# Shaping a minibinder against a bacterial lipocalin-like domain

A lone tryptophan sits among phenylalanines and aliphatic side chains on the strands of this site, part of a bacterial lipocalin-like domain-containing protein. Elsewhere the site offers a proline-rich loop, a short helix and scattered charges. Every structure here is modelled, and every verdict on binding is a prediction, not a measurement.

Target sequence: MKKKKVLFIGLFSLLVFTSCSINDSPNPDPRIRVPHWHLIKTTGGIAGVDHEFPLETVIWTFDDANSKLMVVNKNTDDTKQDAFDAGTYPFSIKKVDDKTFLIINEDEFGEFEIDDKKRLIINQNNLSEGTGADGFVYTFHRTIEIITP

Starting binder, 90 residues: SEEENIEIVKEYFRKLKEKGVKNKEEVMKKVREKIKEMSELRREYAEDIIEVLLYLAEKGVSEEELVERLERVIKLAAKLIIEFAKFGIV

A model of the two together, with the target as the first chain:
């Protein structure tokens, strides 16, 4: 009897919690999704490298208000191409014909896009003035920081 | 300057309270059209920021409380908010 009551109440509570987490919060408060970009792969260059990085190792965050790229870099393997040391770098975005190019430290770094898997791909072989062969391709995994009002 | 940007953000928030809350759907339509002109690096949180501003405006939050609650967001995105203010998106 008590076990049936507790089990029935437990099932109801589980179903309610599951329904709430699956079906809905009818009016969720709005939230701000701040992307953080974790370098996961660097390919290419003259040597044709294929370097992999764990999450939480090299993280880029774009500070639009100050036009700054903030880089966390905990990579200790200096044989890997990890782009920038930890620090803050001026950035801007240049748009030419429907393509977007990332400028970092006043130098064109490469064409960028966000793919179907929500990864940031930066290709240094695609520059606004033409294509190259010796640049690196950087692939970033996105994580989202949630800021609630 | 940062202080000038904060004052522009406060003024925009006041306009949202006066006009934007009454026309939330139209404001968000204009916002979505505007963000199509932005890079994908900015789009996702740009819409979120205006939606939060409208939500807080509807709640009657003061401009000073807005700055306190969203200090980090305002520092990250003040140029976006100023851009929407320049285009009169209210």
């Amino acid at each position: 009897m008590k076990k049936k009551k507790v089990l029935f109440i437990g099932l109801f509570s589980l179903l309610v919690f599951t329904s709430c987490s699956i079906n809905d919060s009818p009016n969720p408060d709005p939230r701000i999704r701040v992307p953080h970009w974790h370098l996961i792969k660097t390919t290419g260059g003259i040597a044709g490298v294929d370097h992999e990085f764990p999450l939480e190792t090299v993280i880029w965050t774009f500070d639009d208000a100050n036009s700054k790229l903030m880089v966390v870099n905990k990579n200790t393997d200096d044989t890997k191409q990890d782009a920038f040391d930890a620090g803050t770098y001026p950035f801007s975005i240049k748009k030419v014909d429907d393509k977007t190019f990332l400028i970092i430290n006043e130098d064109e770094f490469g064409e960028f896009e966000i793919d179907d898997k929500k990864r940031l791909i930066i290709n240094q072989n695609n520059l606004s003035e033409g294509t190259g062969a010796d640049g690196f391709v950087y692939t970033f995994h996105r994580t989202i920081e949630i800021i609630t009002p | 300057s940062e202080e000038e940007n904060i004052e522009i953000v406060k003024e925009y928030f006041r306009k949202l309270k006066e006009k934007g809350v009454k026309n939330k759907e139209e404001v968000m339509k204009k916002v979505r059209e505007k963000i199509k002109e932005m890079s994908e690096l900015r789009r996702e949180y740009a819409e979120d920021i205006i939606e939060v501003l409208l939500y807080l405006a509807e709640k009657g939050v003061s401009e000073e409380e807005l700055v306190e609650r969203l200090e980090r967001v305002i520092k990250l995105a003040a140029k976006l908010i100023i851009e929407f203010a320049k285009f009169g998106i209210v």

In the starting model, a binder loop sets L41 against that tryptophan, the target's W37. The binder's helix 3 runs along target residues D29 to P35, and its helix 5 reaches the target's I147 and the short helix around A65. Each round makes mutations in the reference, the best binder so far, and is judged against it.

## Round 1: E37Y, E51V, L56N

The predicted effect of E37Y, E51V and L56N on binding is strongly negative. The binder's E37 and E51 only graze target K95 and P30, while its L56 rests on target P149. The variant has no reliable pose. Asparagine may suit proline less well than leucine does, but such peripheral contacts hardly explain so large a loss.

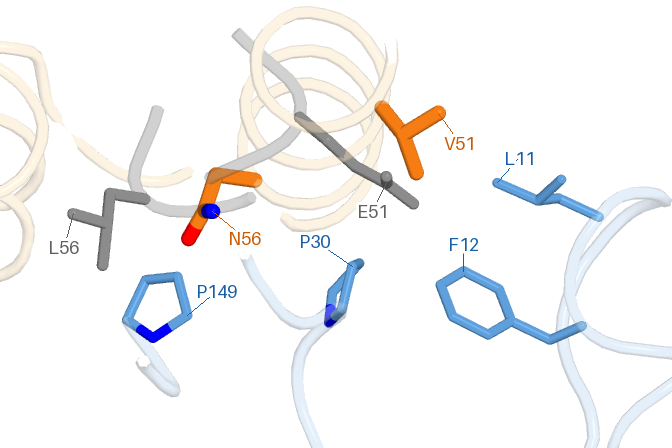
E51V and L56N near target P30 and P149, with old side chains gray, new ones orange and target residues blue. Here and below, any dashes link polar atoms that lie close in one sampled model; the description keeps to bonds found in a majority of the models.

## Round 2: E40K, Y45E

The model suggests that E40K and Y45E leave affinity far lower than before. The binder's E40 lies against target I114 and hydrogen bonds to its backbone, and Y45 covers target P35. No convincing complex forms. Lysine cannot accept a hydrogen bond as glutamate can, and the new glutamate would sit near target D64, so either could be responsible.

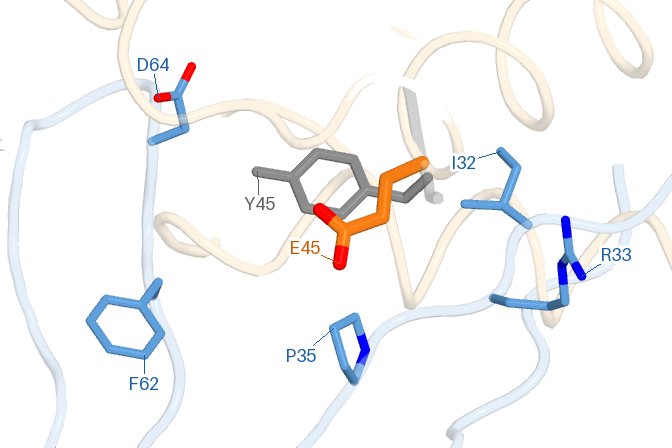
Y45E overlaid on the earlier pose, near target I32, P35 and D64.

## Round 3: R42K, E44K

With R42K and E44K in place, the modelled binder falls far short of the reference. Its R42 and E44 had formed salt bridges with target D64 and R142, and now the docking is uncertain. R42K keeps its charge, whereas E44K points a positive group at an arginine, making it the likelier, though unproven, cause.

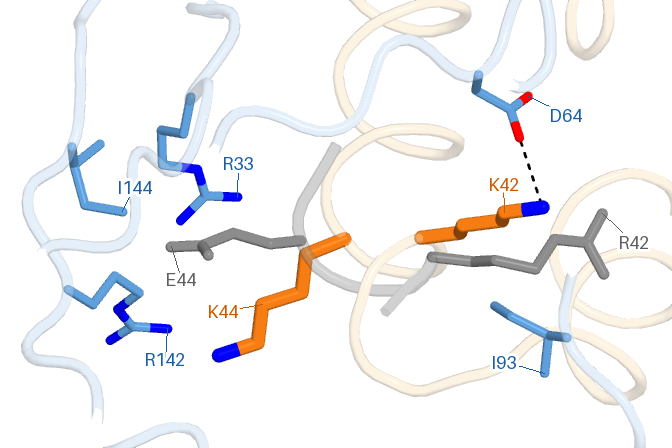
R42K and E44K with target R33, D64 and R142.

## Round 4: F13Y, V73F, K79L

The computed effect of F13Y, V73F and K79L on binding is negative. Position 13, in the binder's helix 1, makes no lasting target contact with either side chain. F73 keeps valine's contact with target I32 but loses I147, and L79 stays against target A65 without lysine's hydrogen bond to S67. The binder's I49 also leaves target I32, suggesting that the hydrophobic surfaces fit less well.

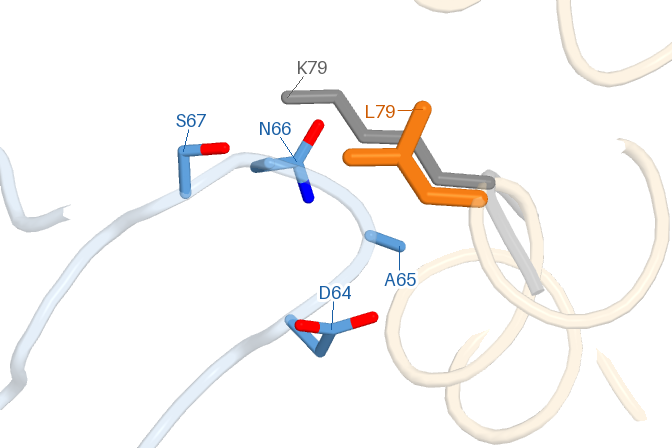
K79L beside target A65 and S67.

## Round 5: Y45R, E51K, A85K

The model suggests that Y45R, E51K and A85K raise affinity. In helix 3, position 45 trades tyrosine's contact with target P35 for arginine's with I32. K51 only brushes target P30, as glutamate did, and position 85 stays clear of the target.

The binder's R72 now meets target I147, and its K75 touches A65 and hydrogen bonds to N66. Meanwhile binder V52 leaves target R31, and binder Y55 and L56 leave P149. Arginine's long stem and a charge near target D64 offer a plausible explanation, but no mutation is isolated. All three carry forward.

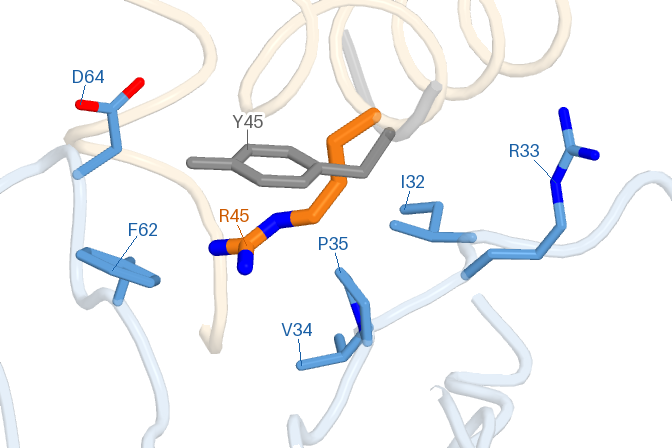
Y45R among target I32, P35, F62 and D64.

## Round 6: R32K, E37N, R45I

Carrying R32K, E37N and R45I, the binder is predicted to underperform the reference badly. Its R32 and E37, in helix 2, have little to do with the target, while R45 leans on target I32. The variant cannot be placed with confidence. Isoleucine is hydrophobic enough for that neighbour, but may lack the reach or polar tip needed here.

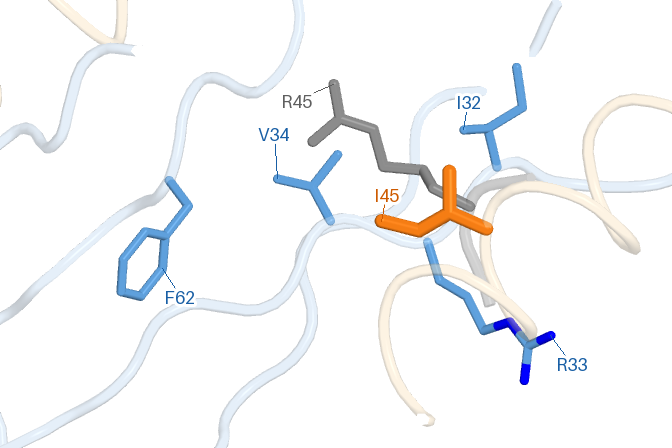
R45I superposed on the earlier pose, beside target I32 and F62.

## Round 7: K51W, L76Y

The effect of K51W and L76Y on predicted binding is negative. Both rings turn glancing contacts into fuller ones, W51 with target P30 and Y76 with target D64 and A65. However, the binder's Y55 loses its hydrogen bond and packing with target D29. The added bulk may displace an existing contact worth more than the new ones.

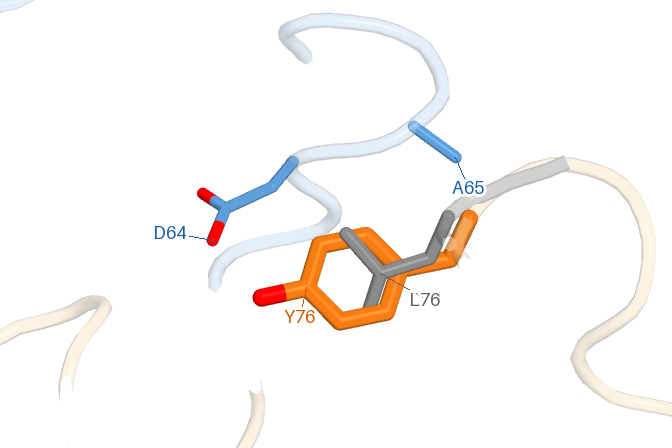
L76Y next to target D64 and A65.

## Round 8: E37D, E40L, K75R

The model puts affinity much lower with E37D, E40L and K75R, and finds no dependable pose. The binder's E37 is marginal, but E40 hydrogen bonds to the backbone of target I114, and K75 to target N66. Leucine's side chain cannot make that bond, and arginine alters the geometry of the other, so both are suspects.

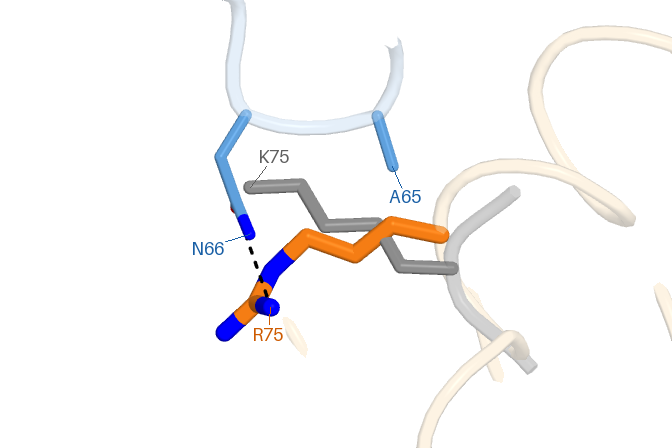
K75R beside target A65 and N66.

## Round 9: L41F, R69K

With L41F and R69K, the binder is expected to bind far less well than the reference. F41 keeps target F62, F112 and L120 and adds I93, but loses W37. Position 69, in helix 4, touches target P149 either way. The binder also loses S39's contact with target I93, E40's hydrogen bond to I114 and R45's contact with I32. The larger ring probably unseats the loop.

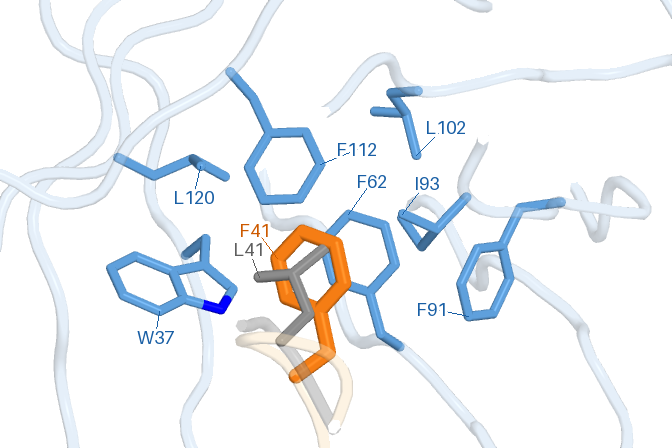
L41F amid target W37, F62, I93, F112 and L120.

## Round 10: V73F, K79L

The predicted effect of V73F and K79L on binding is positive. In this reference the binder's V73 scarcely reaches target I32 and I147, whereas phenylalanine lies against both and adds V34, apparently filling a hydrophobic gap. L79 keeps its contact with target A65 but gives up lysine's hydrogen bonds to the D64 and A65 backbone.

Both mutations carry forward. They fared worse in round 4, where F13Y was present and the round 5 mutations were not, and either difference could account for the reversal.

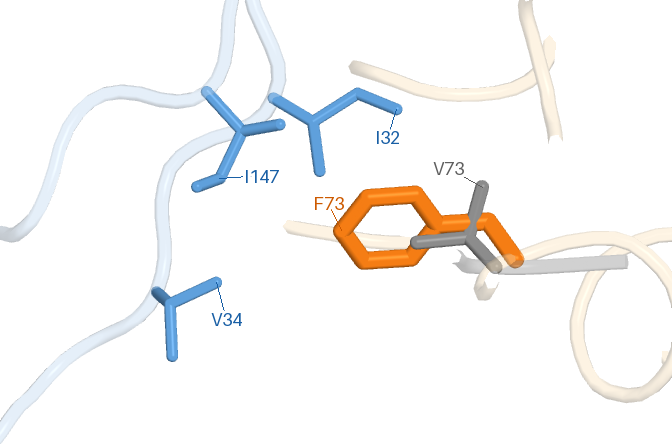
V73F with target I32, V34 and I147.

## Round 11: R45M, K51V

The model suggests that R45M and K51V reduce affinity sharply. The binder's R45 by now both touches target I32 and hydrogen bonds to the F62 backbone, while K51 merely skims target P30. The variant finds no settled position. Methionine offers a flexible stem without the hydrogen-bond donors, a plausible cause, although valine at 51 also featured in round 1's loss.

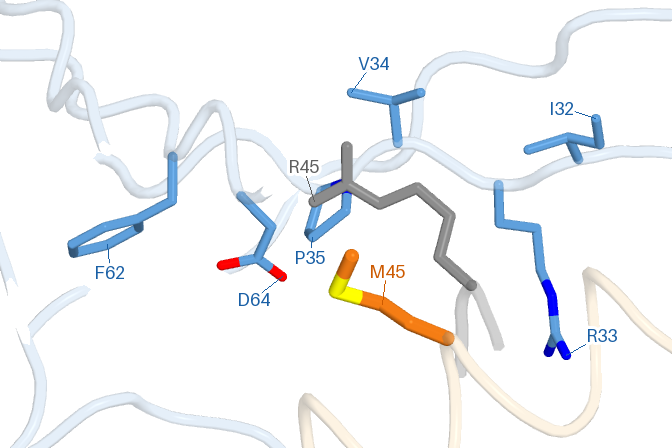
R45M laid over the earlier pose, near target I32, F62 and D64.

## Round 12: F73Y, A77I

With F73Y and A77I in place, predicted binding is far below that of the reference. Y73 retains target I147 but loses I32 and V34, and position 77 still makes no persistent target contact. The binder's R45 and V52 also leave target I32, and its E44 loses a salt bridge to R33. A hydroxyl may be unwelcome in this nonpolar patch, or isoleucine may disturb helix 5.

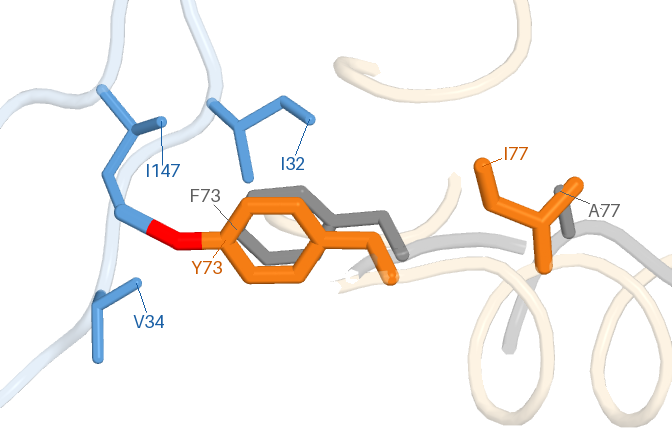
F73Y and A77I near target I32, V34 and I147.

## Round 13: R45Y, D48F, F73Y

The computed effect of R45Y, D48F and F73Y is severely negative, with no credible complex. The binder's D48 lies along target R31 and I32 and engages both the charge and the backbone of R33. Phenylalanine can make neither polar interaction. Restoring Y45 also removes arginine's bond to target F62, and Y73 returns a hydroxyl to the I32 patch, so blame cannot be apportioned.

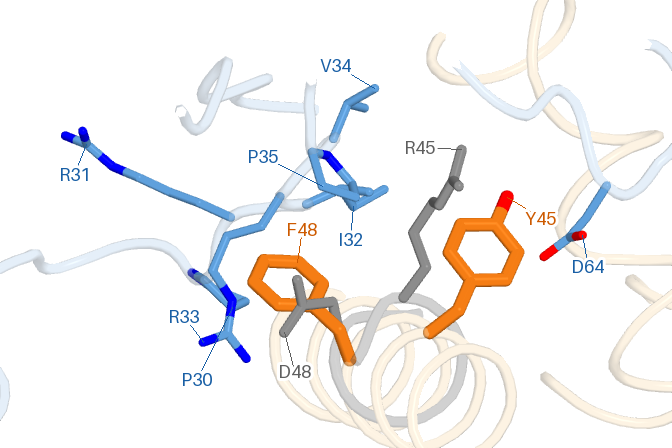
R45Y and D48F overlaid on the earlier pose, along target R31 to P35.

## Round 14: D48N, Y55T, K75R

The model leaves affinity far lower after D48N, Y55T and K75R. N48 hydrogen bonds to the backbone of target R31 and R33 but forfeits the salt bridge. T55 keeps target P30 and loses D29, and R75 swaps the bond to target N66 for one to the A65 backbone.

The binder's L56 gains target P30, but its E44, R45 and V52 lose packing with target R33, I32 and P149 respectively. Backbone hydrogen bonds apparently do not make up for the lost charge pair and packing.

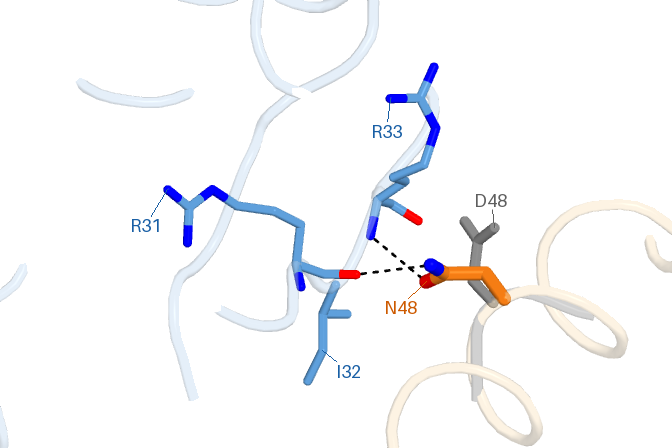
D48N with target R31, I32 and R33, the old binder superposed on the new pose.

## Round 15: L41A, F73L, L76I

With L41A, F73L and L76I, the binder is predicted to trail the reference by a wide margin, and its placement is unresolved. L41 had occupied the target's W37, F62 and F112 pocket, F73 had spanned target I32, V34 and I147, and L76 had touched target A65. Shrinking both large hydrophobic anchors at once probably leaves both patches underfilled.

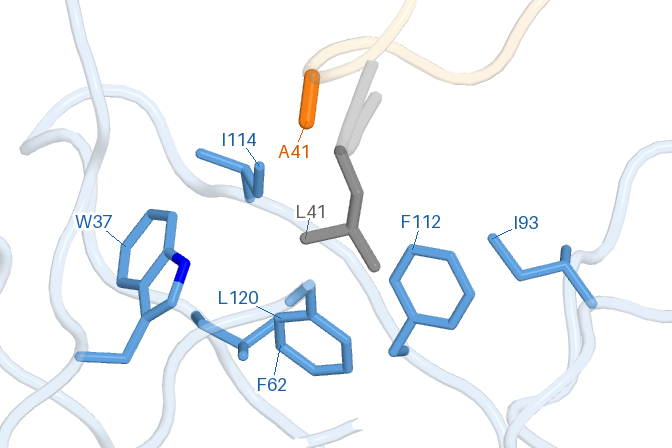
L41A placed on the earlier pose, among target W37, F62 and F112.

## Round 16: L41R, E44Q, K75L

The effect of L41R, E44Q and K75L on modelled binding is heavily negative, and no trustworthy pose emerges. Arginine would bring a charge into the aromatic pocket at target W37. Glutamine cannot keep E44's salt bridges with target R33 and R142, and leucine lacks K75's donor for target N66. Any of these could contribute.

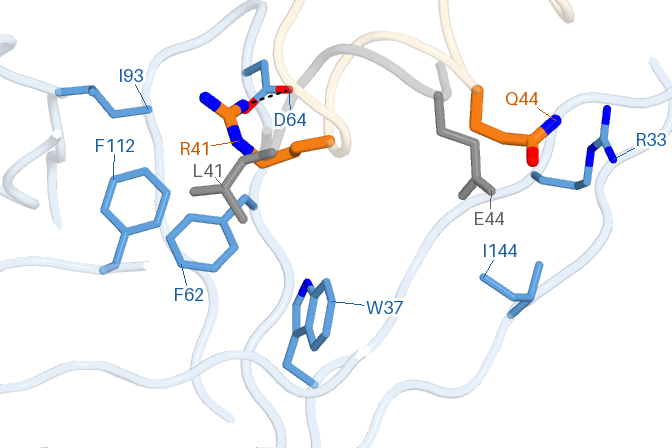
L41R and E44Q with target R33, W37, F62 and F112.

## Round 17: D48L, R69Y

The model suggests that D48L and R69Y leave much weaker affinity, with no well-defined docking. Leucine has roughly the shape of the binder's D48 but cannot pair with target R33. Tyrosine replaces R69, which touches target P149 and hydrogen bonds to its backbone. Every replacement of D48 has accompanied a large loss, which points to its charge, though none was tested alone.

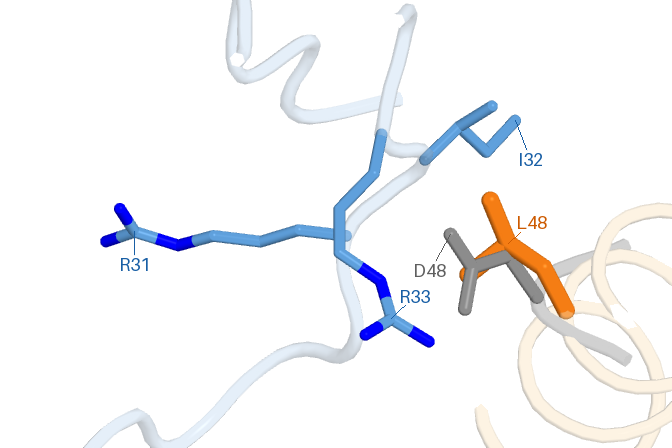
D48L overlaid on the earlier pose, beside target R31, I32 and R33.

## Round 18: R45I, E68K

With R45I and E68K, the binder is predicted to fall well behind the reference, and its pose is again uncertain. E68, in helix 4, has no sustained target contact, while R45 engages target I32 and the F62 backbone. R45I gave the same result with different companions in round 6, strengthening the inference that arginine matters here.

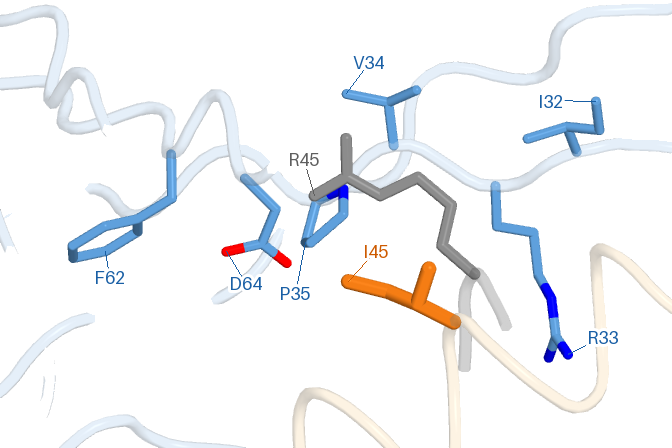
R45I superposed on the earlier pose, near target I32, F62 and D64.

## The final design

The best design comes from round 10 and carries Y45R, E51K, V73F, K79L and A85K. It is predicted to bind far better than the starting design, with a confidently modelled interface.

Final binder: SEEENIEIVKEYFRKLKEKGVKNKEEVMKKVREKIKEMSELRRERAEDIIKVLLYLAEKGVSEEELVERLERFIKLAALLIIEFKKFGIV

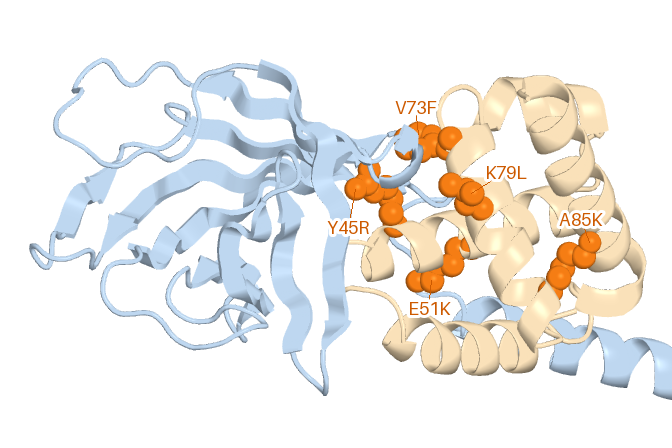
The final complex, with the target pale blue, the binder pale orange and the side chains that differ from the start as orange spheres.

## What this target wants from a binder

Because mutations always came in groups, preferences at single positions are inferences. The predictions favor two hydrophobic anchors on the binder: leucine at 41 in the target's W37, F62 and F112 pocket, and phenylalanine at 73 across target I32, V34 and I147. Binder I49 and V52 add cover for target I32, and L76 and L79 rest against target A65.

Around these, they favor precisely placed polar side chains. The binder's acidic E44 and D48 meet target R33, with E44 also reaching R142, and its basic R42 pairs with target D64. Binder E40, R45 and R69 hydrogen bond to the backbone of target I114, F62 and P149, respectively, while Y55 bonds to target D29 and K75 to target N66.

They argue against removing or reversing those charges, putting a nonpolar residue at binder position 40 or 45, changing the size or charge of 41, or adding a hydroxyl at 73. Extra bulk at the rim is also disfavored when it comes at the cost of an established contact.